The target, a DUF2384 domain-containing protein, had the sequence: MEITVRVEDSEGPFLMELLRKFSFVQDVKQNQSSIASQIDVLWQQKASKLFETRKDFDSWLKNPNQAIDKRIPVDLLSEDGGFEVVTKLMGRLEHGIMA

The starting binder, an antibody Fv, had the sequence: VH: QVQLVQSGAEVKKPGSSVKVSCKASGYLFTLYRMHWVRQAPGQGLEWIGYINPGSGDIEYNQKFKDKATITADESTNTAYMELSSLRSEDTAVYYCARGLGQRGYWGQGTLVTVSS VL: DIQMTQSPSTLSASVGDRVTITCSASSSVSSLHWYQQKPGKAPKLLIYTASNLQSGVPARFSGSGSGTEFTLTISSLQPDDFATYYCHQLDDDTATFGQGTKVEVK

The predicted pose of the binder on its target:
């Protein structure tokens, strides 16, 4: 049986450590980050090296993109596999390929 | 490589307008802000504003919001700045710049002279 | 708007001198850069993000500071360093240059 709980980010590590101490708990996993958290990860890992400001990155995320048939990159972040698609788009920008 | 080529020097009468162009090559035009910066003879650098050609975002220094109009044309990779109601104090070298930080690149400058 | 004030406005120095230029912001800045400009030329980036030396800039240039107070230092002035220096901040919406510091021959 799987149980999902919602906790404050600051309390998560403590709760996960506590749950792992029980012999009847088989696995403890952190659920996928919110869209805001995914955007922050993309910024820290790649986008801060590509865009002059965070505002420019946020704007790029919100605009239709020809490389994905005019879909909007931020909308993809709510879909399974969307984080990887957006990451690939940014890799194209690093190499001067249209994205 | 990255190039920003600006239009040639202009001599204008007070009350007229001028449109300075900045043609970009060697990079993805829609990825970077294009800034406009001016420098009057013997004076410091003044930031005028920017356009993000990808998003259409535009911001102006409040001093220039009634003086300058910044546009971009993605099909020609060209940014423009139009100055209206020219006065003698608008005499300056006008620069375009792709970004103002580490990844920045500057055009050669365009001298606009306003004299009667 | 963040205002940037440089000190001094003009500095007379000799080759070999240690030169220090300061930049004060009216509120905290996270993205401060230093530019060098010679007459008739576009500005050249020296230091980005307060303390990082741009590629191809001599090691005698260094930057320090955070928050509202920043310093550009030339450890041993060379003939090529007589120029005007600008600090500059960039945020999401605006950019601001300091008024400049002219470094001239004593």
């Amino acid at each position: 049986m799987e149980i999902t709980v919602r906790v404050e980010d600051s309390e998560g590590p403590f709760l996960m450590e506590l749950l792992r101490k029980f012999s009847f708990v088989q696995d403890v996993k952190q659920n996928q980050s919110s869209i805001a958290s995914q955007i922050d990860v993309l910024w820290q890992q790649k986008a801060s090296k590509l865009f002059e400001t965070r505002k420019d990155f946020d704007s790029w995320l919100k605009n239709p993109n020809q490389a994905i048939d005019k879909r909007i990159p931020v909308d993809l972040l709510s879909e399974d596999g969307g984080f990887e698609v957006v990451t690939k788009l940014m890799g194209r920008l690093e190499h001067g390929i249209m994205a | 490589q990255v190039q920003l080529v600006q239009s040639g020097a202009e001599v204008k009468k007070p009350g007229s307008s001028v449109k300075v162009s900045c043609k970009a090559s060697g990079y993805l035009f829609t990825l970077y802000r294009m800034h406009w910066v001016r420098q009057a003879p013997g004076q410091g650098l003044e930031w005028i504003g920017y356009i993000n050609p990808g998003s259409g975002d535009i911001e102006y220094n409040q001093k220039f919001k009634d003086k300058a109009t910044i546009t971009a044309d993605e099909s020609t990779n060209t940014a423009y700045m139009e100055l209206s109601s020219l006065r003698s104090e608008d005499t300056a070298v006008y620069y375009c710049a792709r970004g103002l930080g580490q990844r920045g690149y500057w055009g050669q400058g365009t001298l606009v002279t306003v004299s009667s | 708007d963040i205002q940037m004030t440089q000190s001094p406005s003009t500095l007379s120095a000799s080759v070999g001198d240690r030169v220090t230029i300061t930049c004060s912001a009216s509120s905290s800045v996270s993205s401060l850069h230093w530019y060098q400009q010679k007459p008739g030329k576009a500005p050249k980036l020296l230091i980005y993000t307060a303390s990082n030396l741009q590629s191809g800039v001599p090691a005698r240039f260094s930057g320090s500071g955070s928050g509202t107070e920043f310093t550009l230092t030339i450890s041993s002035l060379q003939p090529d360093d007589f120029a005007t220096y600008y600090c500059h901040q960039l945020d999401d919406d605006t950019a601001t240059f300091g008024q400049g510091t002219k470094v001239e021959v004593k």

Residues are numbered sequentially along each chain, without an antibody numbering scheme. Every structure was computed, and every effect on binding was judged from a predicted interface rather than measured.

The site centred on a short target loop, F51 to T53, and its flanking helices. Target E52 took hydrogen bonds from heavy-chain H35 and the backbone of heavy-chain L100, while heavy-chain R33 hydrogen-bonded to target T53 and formed a salt bridge with target D56. Heavy-chain E59 and light-chain D93 paired with the positive charge of target K55. Beside this polar network, heavy-chain L31 rested on the hydrophobic target residues F51 and L93. Each candidate was made from, and compared with, the best design so far, called the incumbent.

## Candidate 1

Bearing heavy-chain L31V and G99P and light-chain D93T, the binder was predicted to bind far less strongly. It could not be placed reliably on the target, so only the old contacts offered clues. Valine shortened the side chain facing target F51 and L93, proline constrained the backbone beside target E52, and threonine removed a charge that had paired with target K55. Any of these could have contributed.

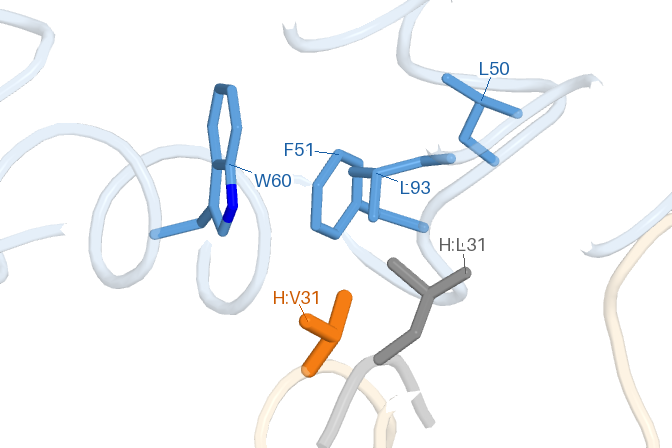
Heavy-chain L31V, with the old side chain in gray, the new one in orange, and target L50, F51, W60 and L93 in blue. Each close-up shows one of several predicted models, with close polar atoms joined by dashes; the description keeps to bonds found in a majority of the models.

## Candidate 2

The change was heavy-chain L31W, and the predicted hold on the target was looser. Leucine at this CDR-H1 position had fitted against target F51 and L93, whereas the mutant had no dependable binding geometry. Tryptophan is also hydrophobic, so its bulk and rigid shape were the likelier problem.

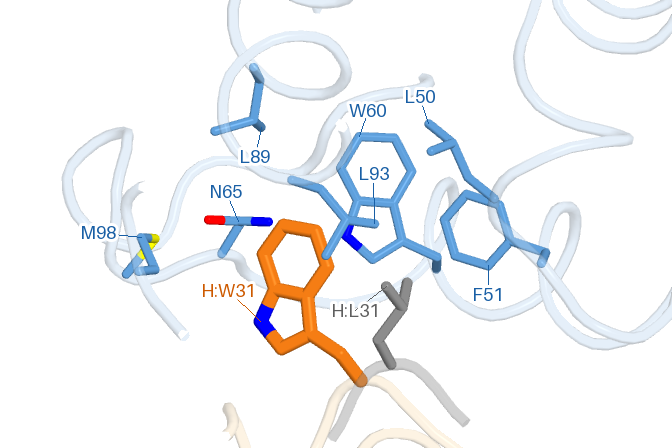
Heavy-chain L31W among target residues including F51, W60, L89 and L93.

## Candidate 3

The expected effect on affinity of heavy-chain D57S and R103K with light-chain A50T was detrimental. Heavy-chain D57 had hydrogen-bonded to target S59, but serine only grazed target K55. Heavy-chain R103 had lain against target K49 and bonded to its backbone, while lysine hardly reached it despite keeping the charge. Light-chain position 50 made no lasting contact either way, which pointed toward the heavy-chain losses without separating them.

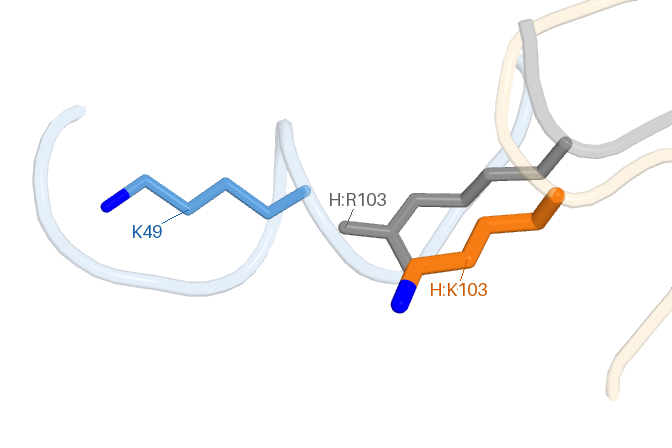
Heavy-chain R103K beside target K49.

## Candidate 4

The heavy-chain S55I mutant looked, in the prediction, like a step backward. This CDR-H2 serine had only brushed target S59 and N63, and the mutant's placement was uncertain. A branched hydrocarbon may have suited those polar neighbours poorly, but such faint contacts explained little.

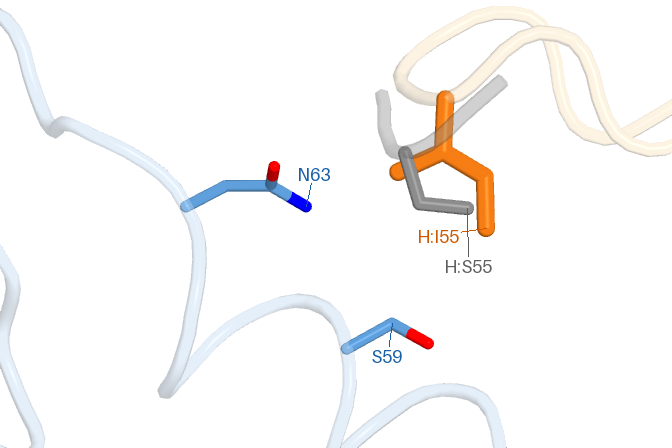
Heavy-chain S55I near target S59 and N63.

## Candidate 5

Taken as a whole, the variant with heavy-chain Y32L, G99S and Q102L and light-chain A50V was predicted to bind more tightly than the incumbent. Heavy-chain Y32 had scarcely met target L50, whereas leucine settled against target I97. In CDR-H3, serine supplied a hydroxyl that hydrogen-bonded to target E52, which glycine had only skimmed. Heavy-chain L102 leaned on target K49, where glutamine had found no steady partner; the long hydrocarbon stem of a lysine can offer a useful packing surface.

Heavy-chain L31 and R103 also gained contact with target I97, while light-chain V50 stayed out of the interface. Added hydrophobic burial and the new hydrogen bond plausibly helped, although no mutation was isolated. All four were carried forward.

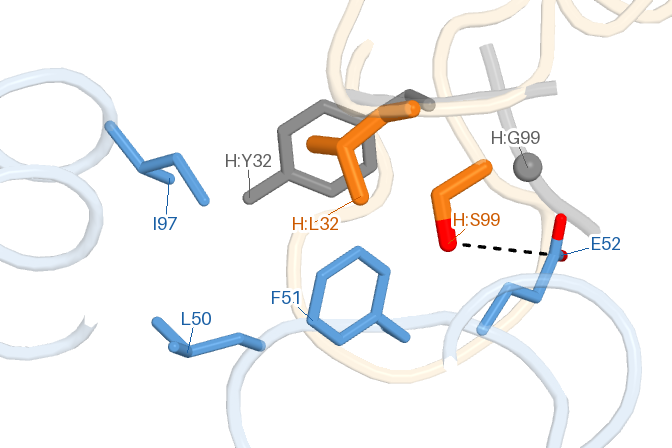
Heavy-chain Y32L and G99S with target L50, F51, E52 and I97.

## Candidate 6

For the variant with heavy-chain L32F, D57Q and R103Y, the predicted strength of binding shrank sharply. No trustworthy complex emerged. Heavy-chain L32 and R103 had both touched target I97, and aromatic rings may have crowded that corner. The hydrogen bonds from heavy-chain R103 to the target K49 backbone and from heavy-chain D57 to target S59 were also at risk.

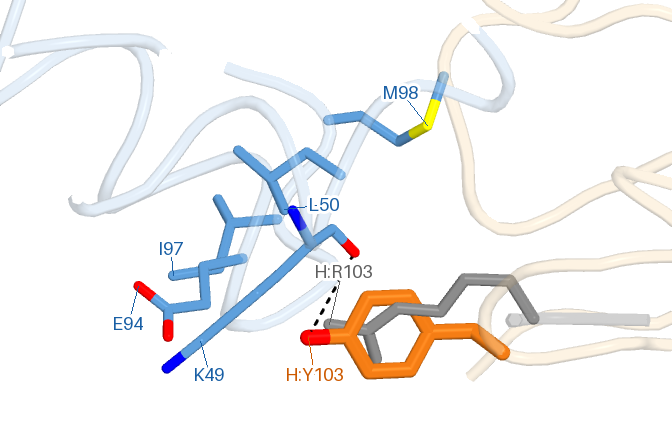
Heavy-chain R103Y with target K49, L50, E94, I97 and M98.

## Candidate 7

Carrying heavy-chain L32Y, H35G and S99G and light-chain D91G, the binder was expected to bind much less strongly. Its position on the target was unresolved. The mutations removed the leucine against target I97 and the histidine and serine that had bonded to target E52; light-chain D91 had merely grazed target T53. Leaving the target glutamate short of partners was a plausible cost, as was the flexibility of the added glycines.

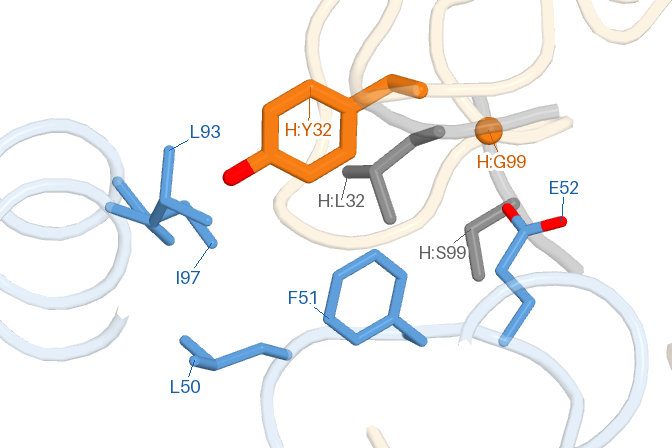
Heavy-chain L32Y and S99G near target L50, F51, E52, L93 and I97.

## Candidate 8

The changes were heavy-chain L32M and S99V and light-chain D92L, and the computed hold was far looser. No reliable arrangement was available to show new contacts. Methionine put a more flexible chain where leucine had met target I97, valine lacked the hydroxyl that had bonded to target E52, and the light-chain mutation removed a negative charge beside target K55. Their shares of the loss remained unknown.

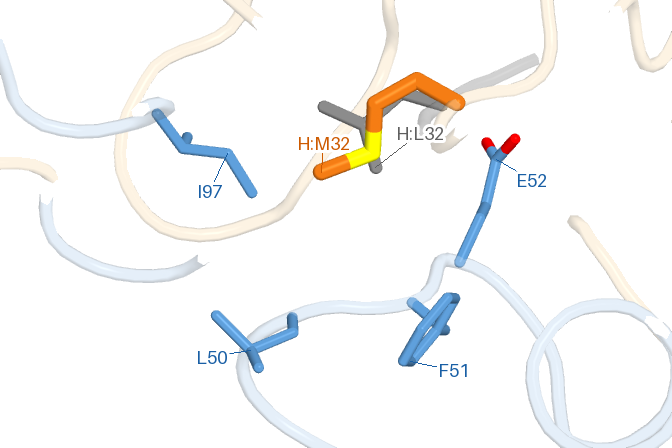
Heavy-chain L32M, laid onto the incumbent's pose, with target L50, F51, E52 and I97.

## Candidate 9

The predicted effect of heavy-chain N52D on affinity was severely detrimental. This CDR-H2 asparagine had hydrogen-bonded to target D56, and the mutant had no convincing placement. Aspartate has nearly the same shape but exchanges a hydrogen-bond donor for a negative charge. An attraction to the target carboxylate had therefore probably become a repulsion.

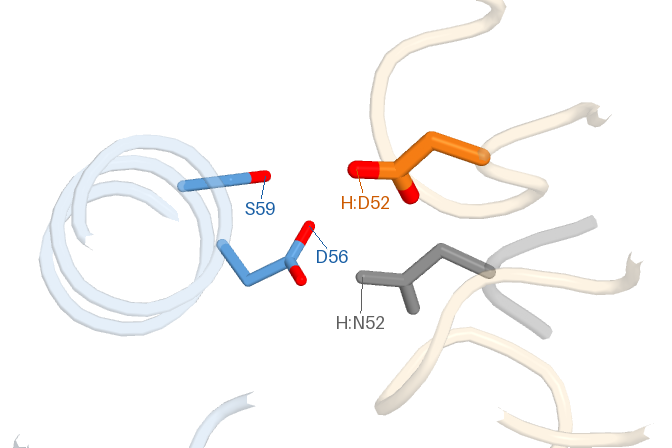
Heavy-chain N52D beside target D56 and S59.

## Candidate 10

The mutant with heavy-chain R33N, D57H and L102W and light-chain D92Q looked like a long step backward in predicted binding. Its docking was uncertain. Asparagine lacked the reach and charge with which heavy-chain R33 had engaged target T53 and D56. That made it a natural suspect, but the other mutations also altered residues in contact with target S59, K49 and K55.

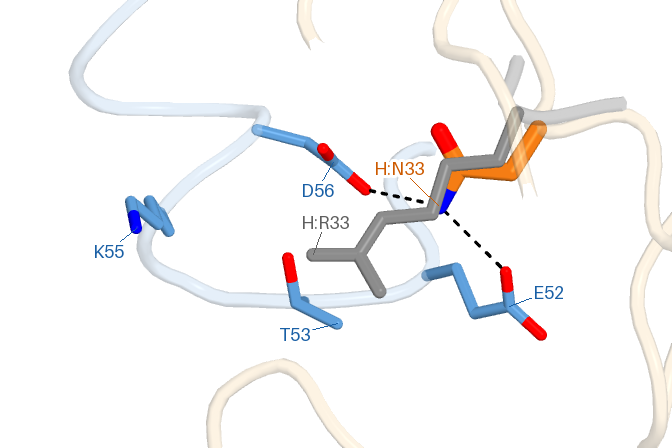
Heavy-chain R33N with target E52, T53, K55 and D56.

## Candidate 11

Taken alone, light-chain L90A gave a variant expected to bind less tightly than the incumbent. The CDR-L3 leucine had pressed against target E52 and T53, while alanine kept no stable contact. Target K55 also lost its salt bridge with heavy-chain E59 and its packing with light-chain D92, suggesting that in this incumbent the leucine helped seat neighbouring residues.

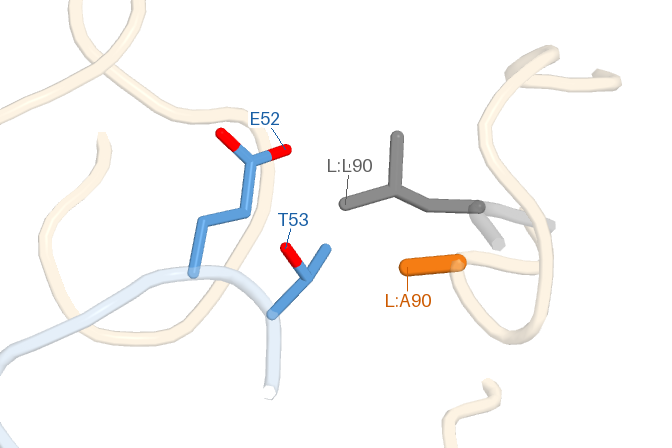
Light-chain L90A near target E52 and T53.

## Candidate 12

For the heavy-chain R103N variant, the predicted strength of binding grew. Arginine had hydrogen-bonded to the backbone of target K49; asparagine bonded to the backbones of both target K49 and L50 and still touched target I97. Elsewhere, heavy-chain R98 gained a hydrogen bond to the target I97 backbone, and heavy-chain R33 and S99 packed against target E52.

A compact amide can both donate and accept hydrogen bonds, which suits exposed backbone, and it may have let CDR-H3 sit more snugly. This candidate became the incumbent.

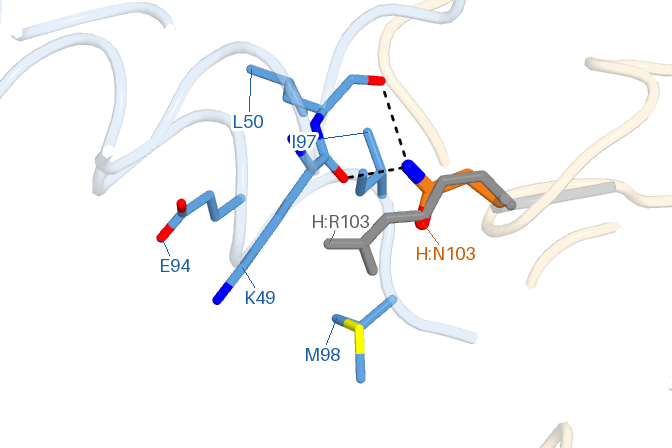
Heavy-chain R103N with target K49, L50, E94, I97 and M98.

## Candidate 13

Bearing light-chain L90S, the binder was predicted to bind less strongly. Serine did not maintain leucine's contact with target E52 and T53, and light-chain D92 again lost its packing against target K55. As with alanine, the small side chain apparently gave up support that nothing else in this candidate replaced.

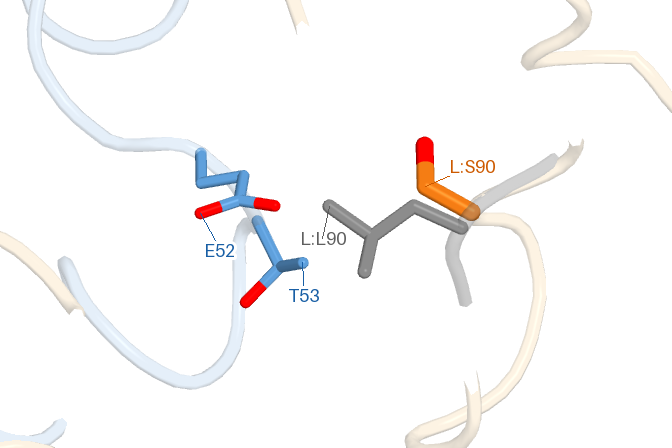
Light-chain L90S near target E52 and T53.

## Candidate 14

The changes were heavy-chain Y27I, R33P and D57G and light-chain D91N, and the modelled hold was much looser. No clear binding mode remained. In the incumbent, heavy-chain D57 and light-chain D91 made only glancing contacts, but heavy-chain Y27 lay against target I97 and heavy-chain R33 engaged target E52, T53 and D56. Proline could supply neither arginine's hydrogen bond nor its salt bridge, a likely cost that was not tested separately.

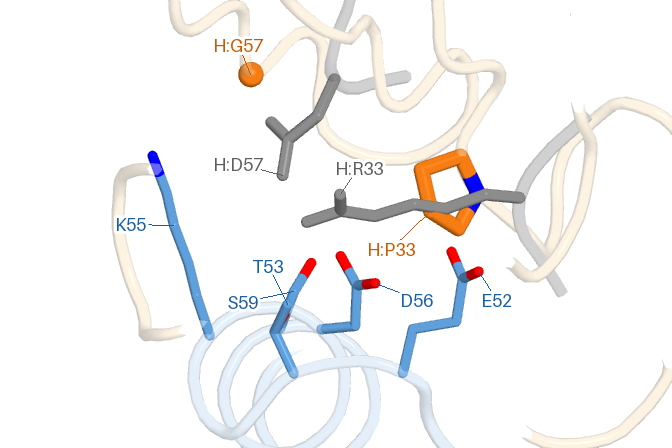
Heavy-chain R33P and D57G with target E52, T53, K55, D56 and S59.

## Candidate 15

The computed effect on affinity of heavy-chain G54R, S55Q and S99A was strongly detrimental. Yet CDR-H2 gained contacts where it had made only faint ones: arginine lay against target W60, and glutamine hydrogen-bonded to target S59 and N63. Alanine packed against target E52, as serine had. Heavy-chain N103 did lose its bond to the target L50 backbone, but the contacts did not explain so large a decline. New contacts alone were no guarantee of a better prediction.

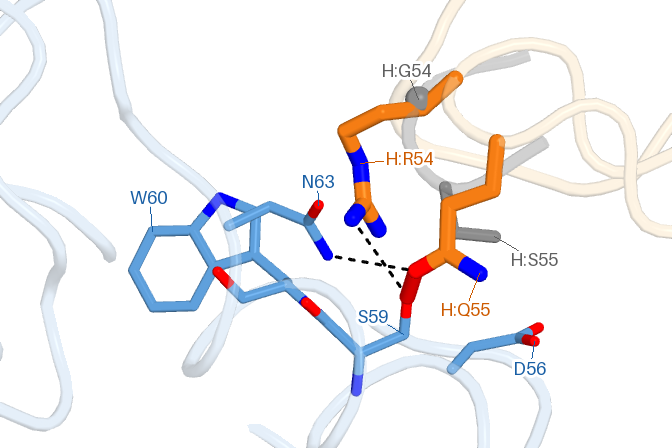
Heavy-chain G54R and S55Q with target D56, S59, W60 and N63.

## Candidate 16

The mutant with heavy-chain G104S and light-chain S30G and L90S looked like an improvement in predicted binding. None of the new residues touched the target steadily, and light-chain L90S again gave up contact with target E52 and T53. The gains appeared in CDR-H3, where heavy-chain R98 now packed against target I97 and heavy-chain Y105 against target A99.

Because light-chain L90S alone had been unfavourable in the same incumbent, one or both of its companions presumably outweighed or altered its effect, perhaps by adjusting loop shape. All three mutations were carried forward.

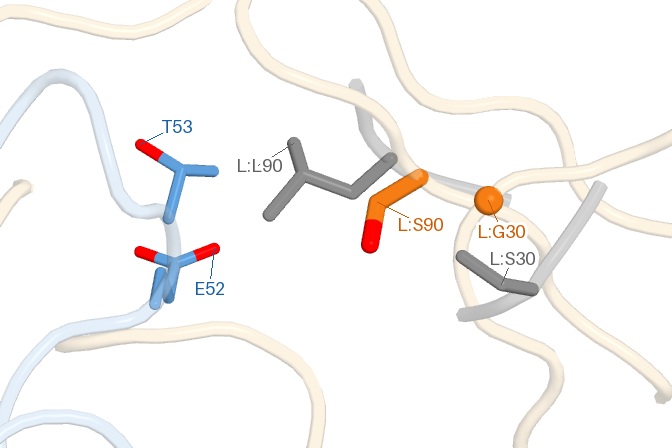
Light-chain L90S and S30G with target E52 and T53.

## Candidate 17

Taken together, heavy-chain L31R and N52P and light-chain D91N and D92N gave a variant expected to bind far less tightly than the incumbent. It could not be positioned with confidence. Arginine brought charge to the hydrophobic patch at target F51 and L93, and light-chain D92N removed an acid beside target K55. The other two positions had little contact, although proline could have distorted CDR-H2. No single cause was established.

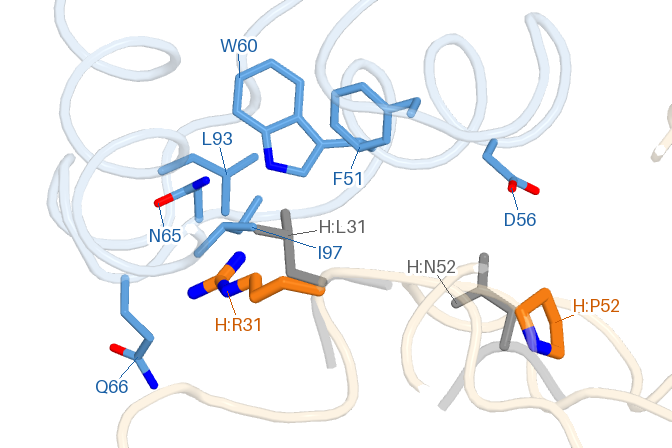
Heavy-chain L31R and N52P among target residues including F51, D56, W60 and L93.

## The final design

Candidate 16 was the best design overall, with predicted binding far better than that of the starting antibody. It carried heavy-chain Y32L, G99S, Q102L, R103N and G104S, and light-chain S30G, A50V and L90S.

Its sequence was: VH: QVQLVQSGAEVKKPGSSVKVSCKASGYLFTLLRMHWVRQAPGQGLEWIGYINPGSGDIEYNQKFKDKATITADESTNTAYMELSSLRSEDTAVYYCARSLGLNSYWGQGTLVTVSS VL: DIQMTQSPSTLSASVGDRVTITCSASSSVGSLHWYQQKPGKAPKLLIYTVSNLQSGVPARFSGSGSGTEFTLTISSLQPDDFATYYCHQSDDDTATFGQGTKVEVK

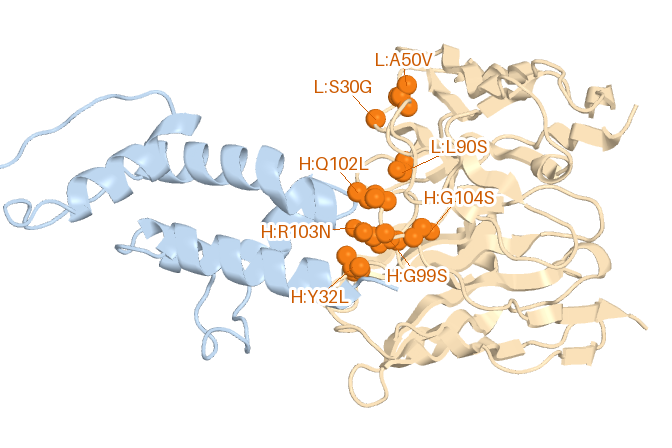
The whole final complex, with the target in pale blue, the binder in pale orange and the side chains that differ from the start as orange spheres.

## What the predictions favoured

At the centre of the site, the predictions favoured matched polar partners. Heavy-chain R33 supplied a long, positive side chain for target T53 and D56. Target E52 was held by heavy-chain H35 and the heavy-chain L100 backbone, with the small heavy-chain S99 alongside. Target K55 was met by the acidic light-chain D92 and D93.

Around that centre, they favoured moderately sized hydrophobic side chains, with leucines at heavy-chain 31 for target F51 and L93, at heavy-chain 32 for target I97, and at heavy-chain 102 for target K49. Each improvement added contact with target I97, which was finally also held by heavy-chain Y27, R98 and N103, while heavy-chain V2 and Y105 met target A99. The one gain traced to a single mutation was asparagine at heavy-chain 103, a short amide bonded to the target backbone.

The predictions argued against tryptophan at heavy-chain 31, isoleucine at heavy-chain 55 and, especially, aspartate at heavy-chain 52, facing target D56. Shrinking light-chain L90 was unfavourable alone and succeeded only alongside other mutations. Every candidate that introduced proline or replaced heavy-chain R33, H35 or S99 or light-chain D92 or D93 fared far worse, though always with other mutations present, so the results supported preserving this polar centre as a whole without showing each member to be indispensable.